Side-chain changes in a minibinder against protein adenylyltransferase

The target was protein adenylyltransferase, with this sequence: MDKYDASHDHYCYPASSVLKNKLNIQEMAALEAAERDITALTVSRVRYVAPPYSLENFKLLHRQLFSDLYAWAGEIRNVDISKGGTRFCNCGRIEAEALMIFSNLQENNWLSGLERNDFCEKLAEFYCELNMIHPFREGNGRVQRIFFEHLALSAGYELDWEELSQDEWLEANINGVYVNYTPMADIFKRIVTA

The starting minibinder had this sequence: DDDLDDLDDLLEDGGKLTPKKIKKLFKLIRKFKKRGMNKKEKKKFKKLRRLFWRIYGIPAPHPFSDYFEEMEEAFMNGEDEEEYEEIAEKLK

Backbone model:
């Protein structure tokens, strides 16, 4: 579960940071455990989807992963969110900004035909740019990783996340917020396999 | 080149905006709307959009974005930093 900077919005139980959910769980640790159990099952059912891609792919993935847990699964958030001082896309701009990114990805032929190093550099750029969108109230990380696994596979590559340190991943994402893609590209150069 | 220098000027001092910088920003975006951007300009403009985003919570308009004219009209009528923050909040 991602930990966004606290705001007691309409997605949460009154006077709480715990998200309203279909299981009526009102304790954070219990909700985190239920989310892990549900998503372990729902992730196993995700099937590969080939290009073309759009924000609809994100929405459908999110619905598939989280519909048993959240009534808003697959719906774009209507509040703004931030994490560690990083403001993600204003909710009123999500669709337009995402469309721009997916249109650029289409213009780049879904990264097909690139030599491995060029693929890793472009993958890092699009990963960091799309990460600024964060279209859902929760579950953005899982949806984005699955999407990028599908994108890489469609281009003939696989991603192996197993040995990636959490601190290195965080630093790469922070650098991407400042439009420095090099740390993320270095990660992909280690985890991308043919 | 003069346009790359203008982009660098807009990125200075953590992106703090003044009426002069606002006028320069929208004049530059209008120039890019007319003639496009080269590779170096695209890279610096992306950084500028991200900086504006961090300050105001909404990205600076891309030359072809659906809200360019609305933002230009609103911000060009502003007179100080406090008013620009209010303008950005209303546009969200």

Every structure and binding outcome described here came from computation, not from experiment.

The Arg50Phe mutant was set against the starting design, the first parent, and its predicted binding was far inferior. In the parent, binder Arg50 on helix 3 formed a salt bridge with target Glu129, lay against Met132, Val177 and Val179, and hydrogen-bonded to the backbone of Gly176 and Val177. A phenyl ring offered neither the charge nor the hydrogen-bond donors, which probably explained the loss, although the mutant could not be placed reliably on the target.

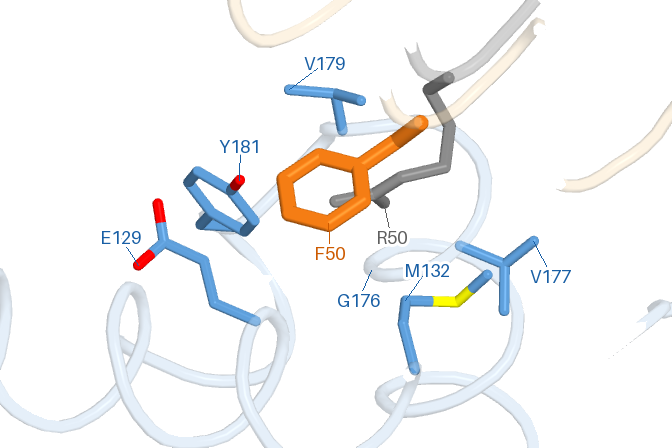
Arg50Phe is shown near target Glu129, Met132 and Val177, with the old side chain gray, the new one orange and target residues blue. Each close-up shows one of several predicted models, with close polar atoms joined by dashes; the description keeps to bonds found in a majority of the models.

The mutant combining Lys47Gln and Arg50Lys, both on helix 3, was predicted to perform far worse than the parent. Binder Lys47 had rested on target Val179, and no dependable model showed where the new side chains went. Lysine preserved the charge at position 50 but lacked arginine's broad, hydrogen-bonding guanidinium group. Charge alone may therefore have been insufficient, though Lys47Gln could also have contributed.

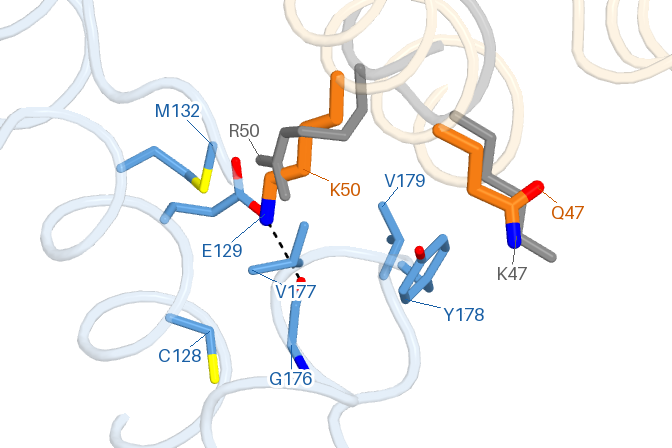
Lys47Gln and Arg50Lys are shown with target Glu129, Met132, Val177 and Val179.

The computed effect of the loop mutations His62Val and Asp66Glu on binding was strongly detrimental. Binder His62 had leaned on target Met100, while binder Asp66 had paired with target Arg93. Valine shortened one side chain and glutamate lengthened the other, so either could have spoiled the fit. The binding mode was uncertain, and the two effects could not be separated.

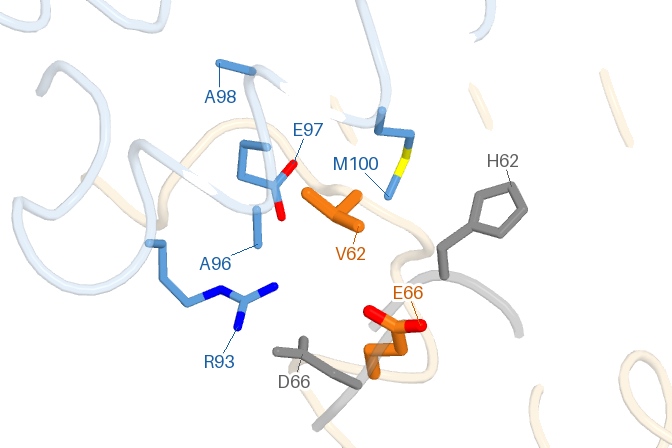
His62Val and Asp66Glu are laid onto the parent's pose beside target Arg93, Glu97 and Met100.

With Arg50Met and Gly57Asn, predicted affinity sank far below that of the parent. Binder Gly57, in a loop, had only grazed target Arg87 and Asn90. Methionine could imitate the nonpolar stem of Arg50, but not its bonds to target Glu129 and the nearby backbone. That loss was a plausible cause, but no trustworthy complex emerged and a cost from replacing glycine remained possible.

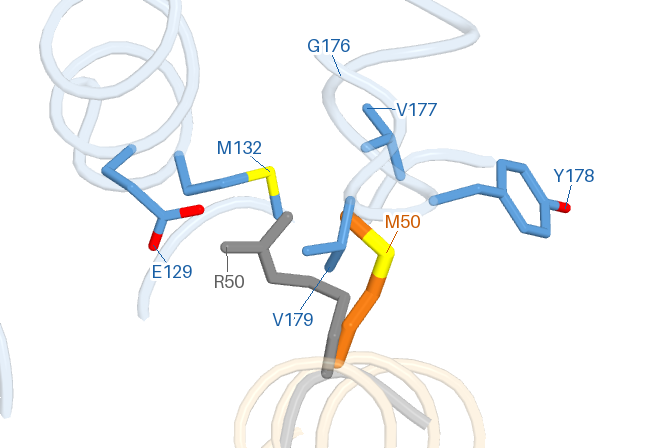
Arg50Met is laid onto the parent's pose near target Glu129, Met132 and Val177.

The binder bearing Trp53Tyr was expected to stick to the target less well than the parent. On helix 3, Trp53 had hydrogen-bonded to the backbone of target Arg87 and nestled against Phe88, Cys89 and Met132. The tyrosine mutant had no well-defined placement. Its smaller ring and differently positioned donor may have been unable to supply both the packing and the hydrogen bond.

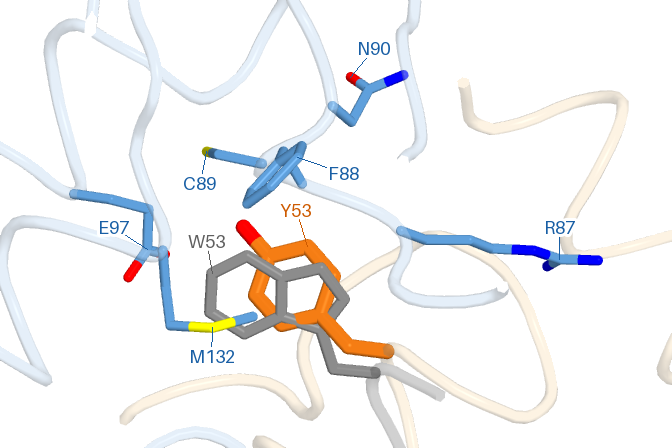
Trp53Tyr is shown among target Arg87, Phe88, Cys89 and Met132.

For Arg54Leu, the predicted outcome was a far tighter binder than the parent. Arginine at this helix 3 position had contacted target Tyr178, whereas leucine lay against both Val177 and Tyr178. A compact hydrocarbon side chain probably suited this nonpolar patch better than a long, charged one. Elsewhere, binder Pro59 gained contact with target Arg93, and binder Tyr67 gained a hydrogen bond to target Glu97. This mutant became the parent.

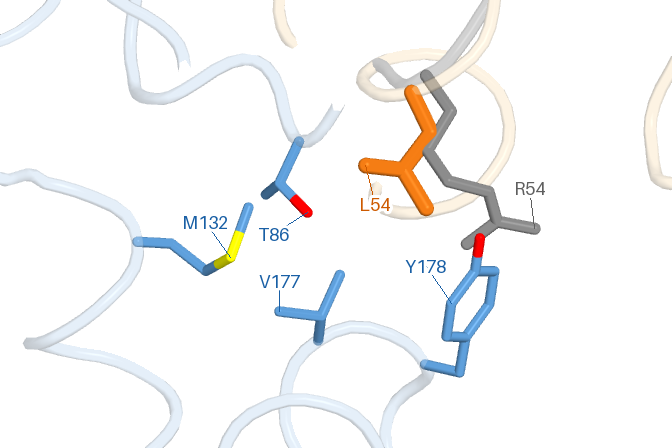
Arg54Leu is shown with target Met132, Val177 and Tyr178.

The Leu54Asp mutant was compared with this new parent, and its modelled binding was far inferior. Asp54 hydrogen-bonded through its backbone to target Arg87 but gave up the packing against Val177 and Tyr178. Binder Arg50 also lost its packing against target Val177, and binder Ile55 and Tyr67 lost their hydrogen bonds to the target. A salt bridge gained between binder Asp66 and target Arg93 did not compensate. The result again suggested that position 54 favored a nonpolar side chain, and leucine stayed.

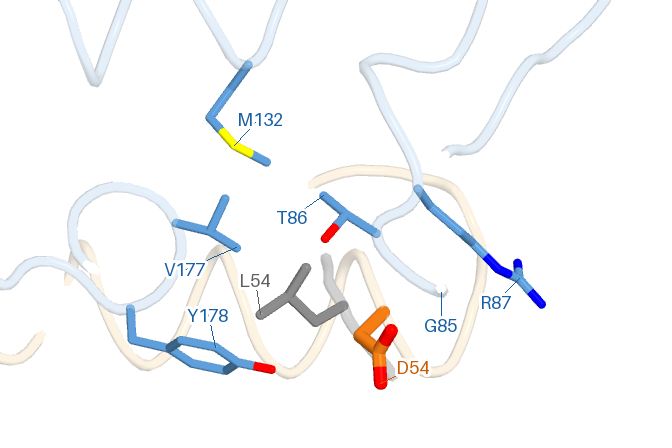
Leu54Asp is shown with target Arg87, Val177 and Tyr178.

Against the target, the Pro59Tyr mutant performed far worse than the parent in the predictions. The binder's loop proline had sat against target Arg93 and Glu97, while tyrosine kept only Glu97. Binder Trp53 gained packing against target Arg87, but binder Ile58 lost target Asn90 and binder Tyr67 lost its bond to target Glu97. Proline's small, rigid ring may have held the loop in a shape that served its neighbors too.

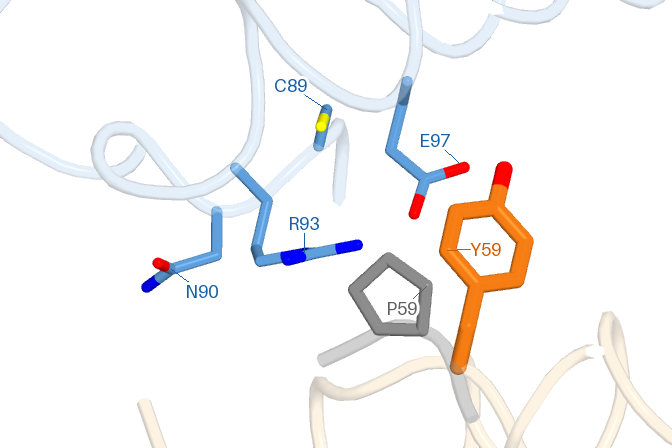
Pro59Tyr is shown beside target Asn90, Arg93 and Glu97.

The effect of Lys92Asp, at the binder's C-terminus, on predicted binding was strongly detrimental. In this parent, Lys92 formed a salt bridge with target Asp80 and touched Asn90, despite lying near the positive Arg87. Aspartate kept the Asn90 contact and added a hydrogen bond to it, but put a negative charge beside Asp80. That switch from attraction to repulsion probably hurt. Binder Asp66 gained a salt bridge with target Arg93, while binder Pro59 lost contact with that arginine and binder Tyr67 lost its bond to target Glu97.

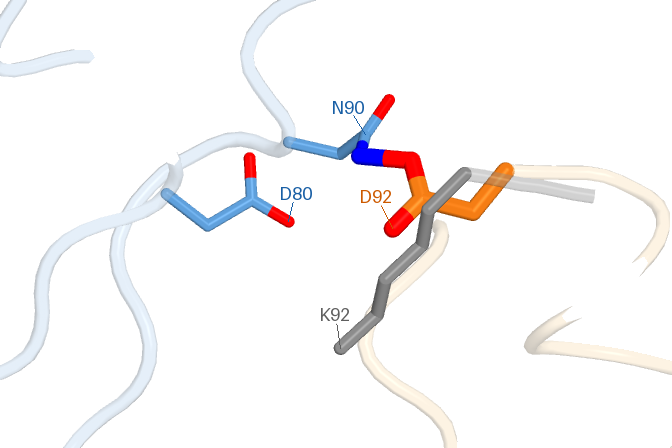
Lys92Asp is shown with target Asp80 and Asn90.

The Ile58Gln mutant's computed affinity fell below that of the parent. Isoleucine in this binder loop had packed against target Asn90 and Arg93, whereas glutamine only brushed them. The hydrogen bond from binder Tyr67 to target Glu97 also disappeared. Even polar target residues present carbon surfaces, and the branched isoleucine seemed to cover these better than a flexible amide.

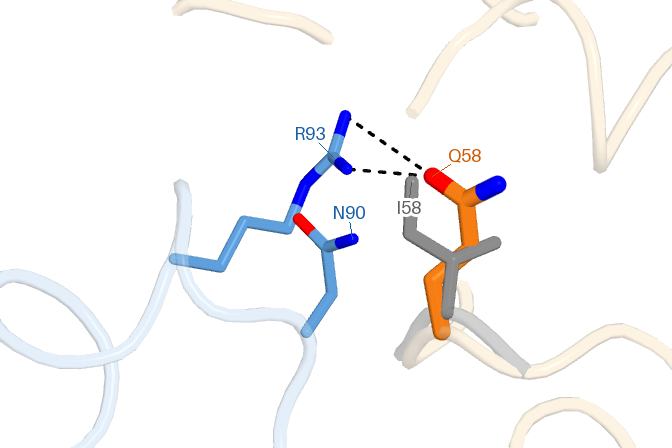
Ile58Gln is shown with target Asn90 and Arg93.

The binder bearing Tyr67Glu, on helix 4, was predicted to hold the target far less well than the parent. Tyrosine had lain along target Arg93 and hydrogen-bonded to Glu97. Glutamate kept the Arg93 contact and added a salt bridge to it, but the bond to Glu97 went, and binder Pro59 lost its packing against both residues. The new ion pair apparently did not repay those losses.

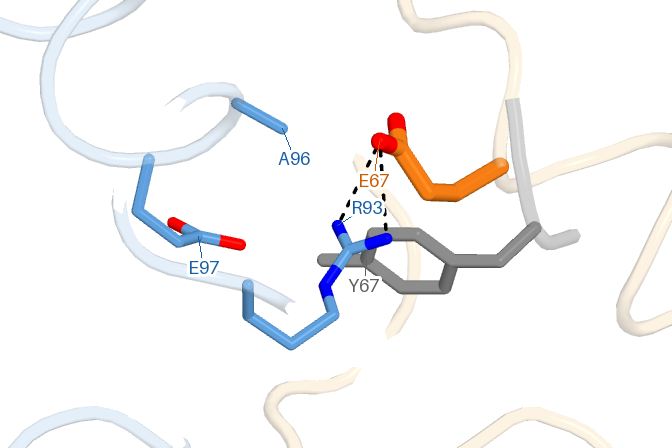
Tyr67Glu is shown near target Arg93, Ala96 and Glu97.

For Ile55Gln, on helix 3, the prediction was a tighter binder than the parent. Both isoleucine and glutamine hydrogen-bonded to target Arg87 through the binder's backbone, an interaction that needed no particular side chain. The contacts therefore did not explain the gain. The mutant became the parent, carrying Arg54Leu and Ile55Gln.

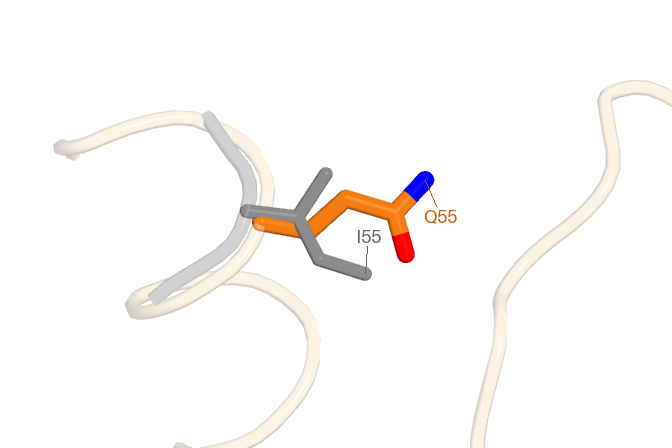
Ile55Gln is shown with no target residue near enough to be drawn.

The mutant with Tyr67Ser and Lys92Ile was set against that parent, and its computed binding was far inferior. Binder Ser67 scarcely reached target Arg93 and made no bond to Glu97. Binder Ile92 removed a positive charge near target Arg87 but only skimmed Asn90, while binder Tyr56 gained a backbone hydrogen bond to target Arg87. Lost contact at position 67 was a reasonable explanation, although neither mutation was examined alone.

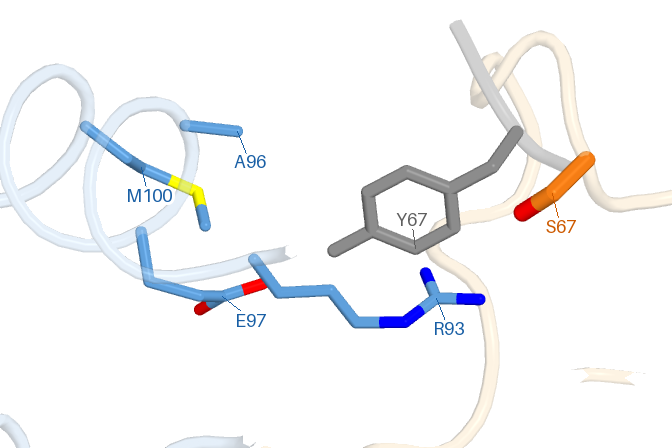
Tyr67Ser is shown with target Arg93, Glu97 and Met100.

The mutant combining His62Arg and Tyr67Asp was predicted to perform better than the parent. Binder Arg62 retained histidine's contact with target Met100 and added a salt bridge to Glu97. Binder Asp67 exchanged tyrosine's contacts for a salt bridge with target Arg93, and binder Ile58 gained packing against that arginine. The new charges thus complemented opposite charges a helical turn apart on the target. Since glutamate alone at position 67 had fared badly, the gain may have depended on Arg62, on aspartate's shorter reach, or on both. The two mutations passed together into the parent.

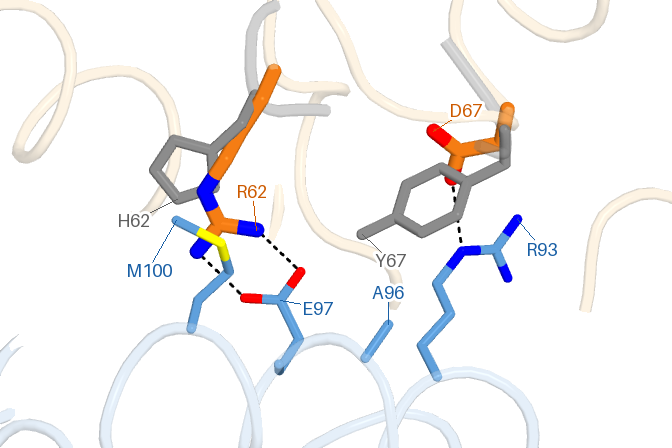
His62Arg and Tyr67Asp are shown beside target Arg93, Glu97 and Met100.

The modelled effect of Arg50Ile on binding was strongly detrimental. Isoleucine touched only target Val179, giving up arginine's salt bridge with Glu129, its hydrogen bonds to the target backbone and its packing against Met132 and Val177. Binder Lys46 picked up a salt bridge with target Glu129 but lost contact with Val179. A neighboring positive charge thus seemed a poor substitute for everything Arg50 did.

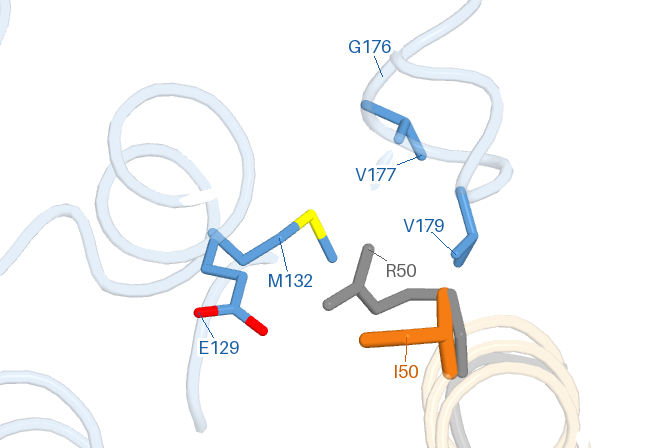
Arg50Ile is shown with target Glu129, Met132, Val177 and Val179.

With Arg49Asn and Leu54Tyr, both on helix 3, expected affinity dropped far below that of the parent. Binder Arg49 had formed a salt bridge with target Glu97, which a short, neutral asparagine could not reproduce. Tyrosine may also have been too bulky for leucine's place against target Val177 and Tyr178. Without a reliable bound structure or the single mutants, the cause stayed unresolved, and the parent was kept.

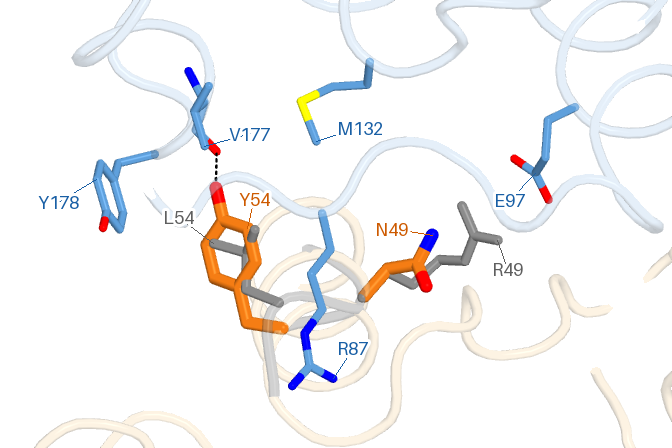
Arg49Asn and Leu54Tyr are shown with target Glu97, Val177 and Tyr178.

The best design overall carried Arg54Leu, Ile55Gln, His62Arg and Tyr67Asp. Its interface was modelled with confidence, and its predicted binding was far better than that of the starting design.

Its sequence was: DDDLDDLDDLLEDGGKLTPKKIKKLFKLIRKFKKRGMNKKEKKKFKKLRRLFWLQYGIPAPRPFSDDFEEMEEAFMNGEDEEEYEEIAEKLK

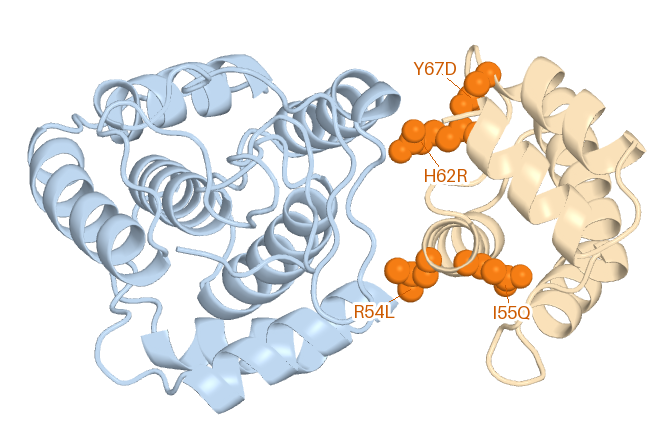
The whole final complex is shown with the target pale blue, the binder pale orange and the side chains that differ from the start as orange spheres.

Taken together, the predictions favored a binder anchored by helix 3. Position 50 called for arginine, which engaged target Glu129, the backbone of Gly176 and Val177, and the surrounding nonpolar surface at once. Position 53 favored tryptophan against target Phe88, Cys89 and Met132, and position 54 favored leucine against target Val177 and Tyr178. Binder Lys46 and Arg49 supplied salt bridges to target Glu125 and Glu97, respectively, though neither was varied alone. Glutamine was preferred to isoleucine at position 55 for no evident structural reason.

Beyond that helix, the predictions favored compact nonpolar packing from binder Ile58 and Pro59, and the pairing of binder Arg62 and Asp67 opposite target Glu97 and Arg93. They argued against replacing binder Arg50, and against tyrosine at 53 or 59, a charge at 54, glutamine at 58, glutamate alone at 67, and aspartate at 92 near target Asp80. An added salt bridge or hydrogen bond did not ensure better predicted binding when nearby packing was lost.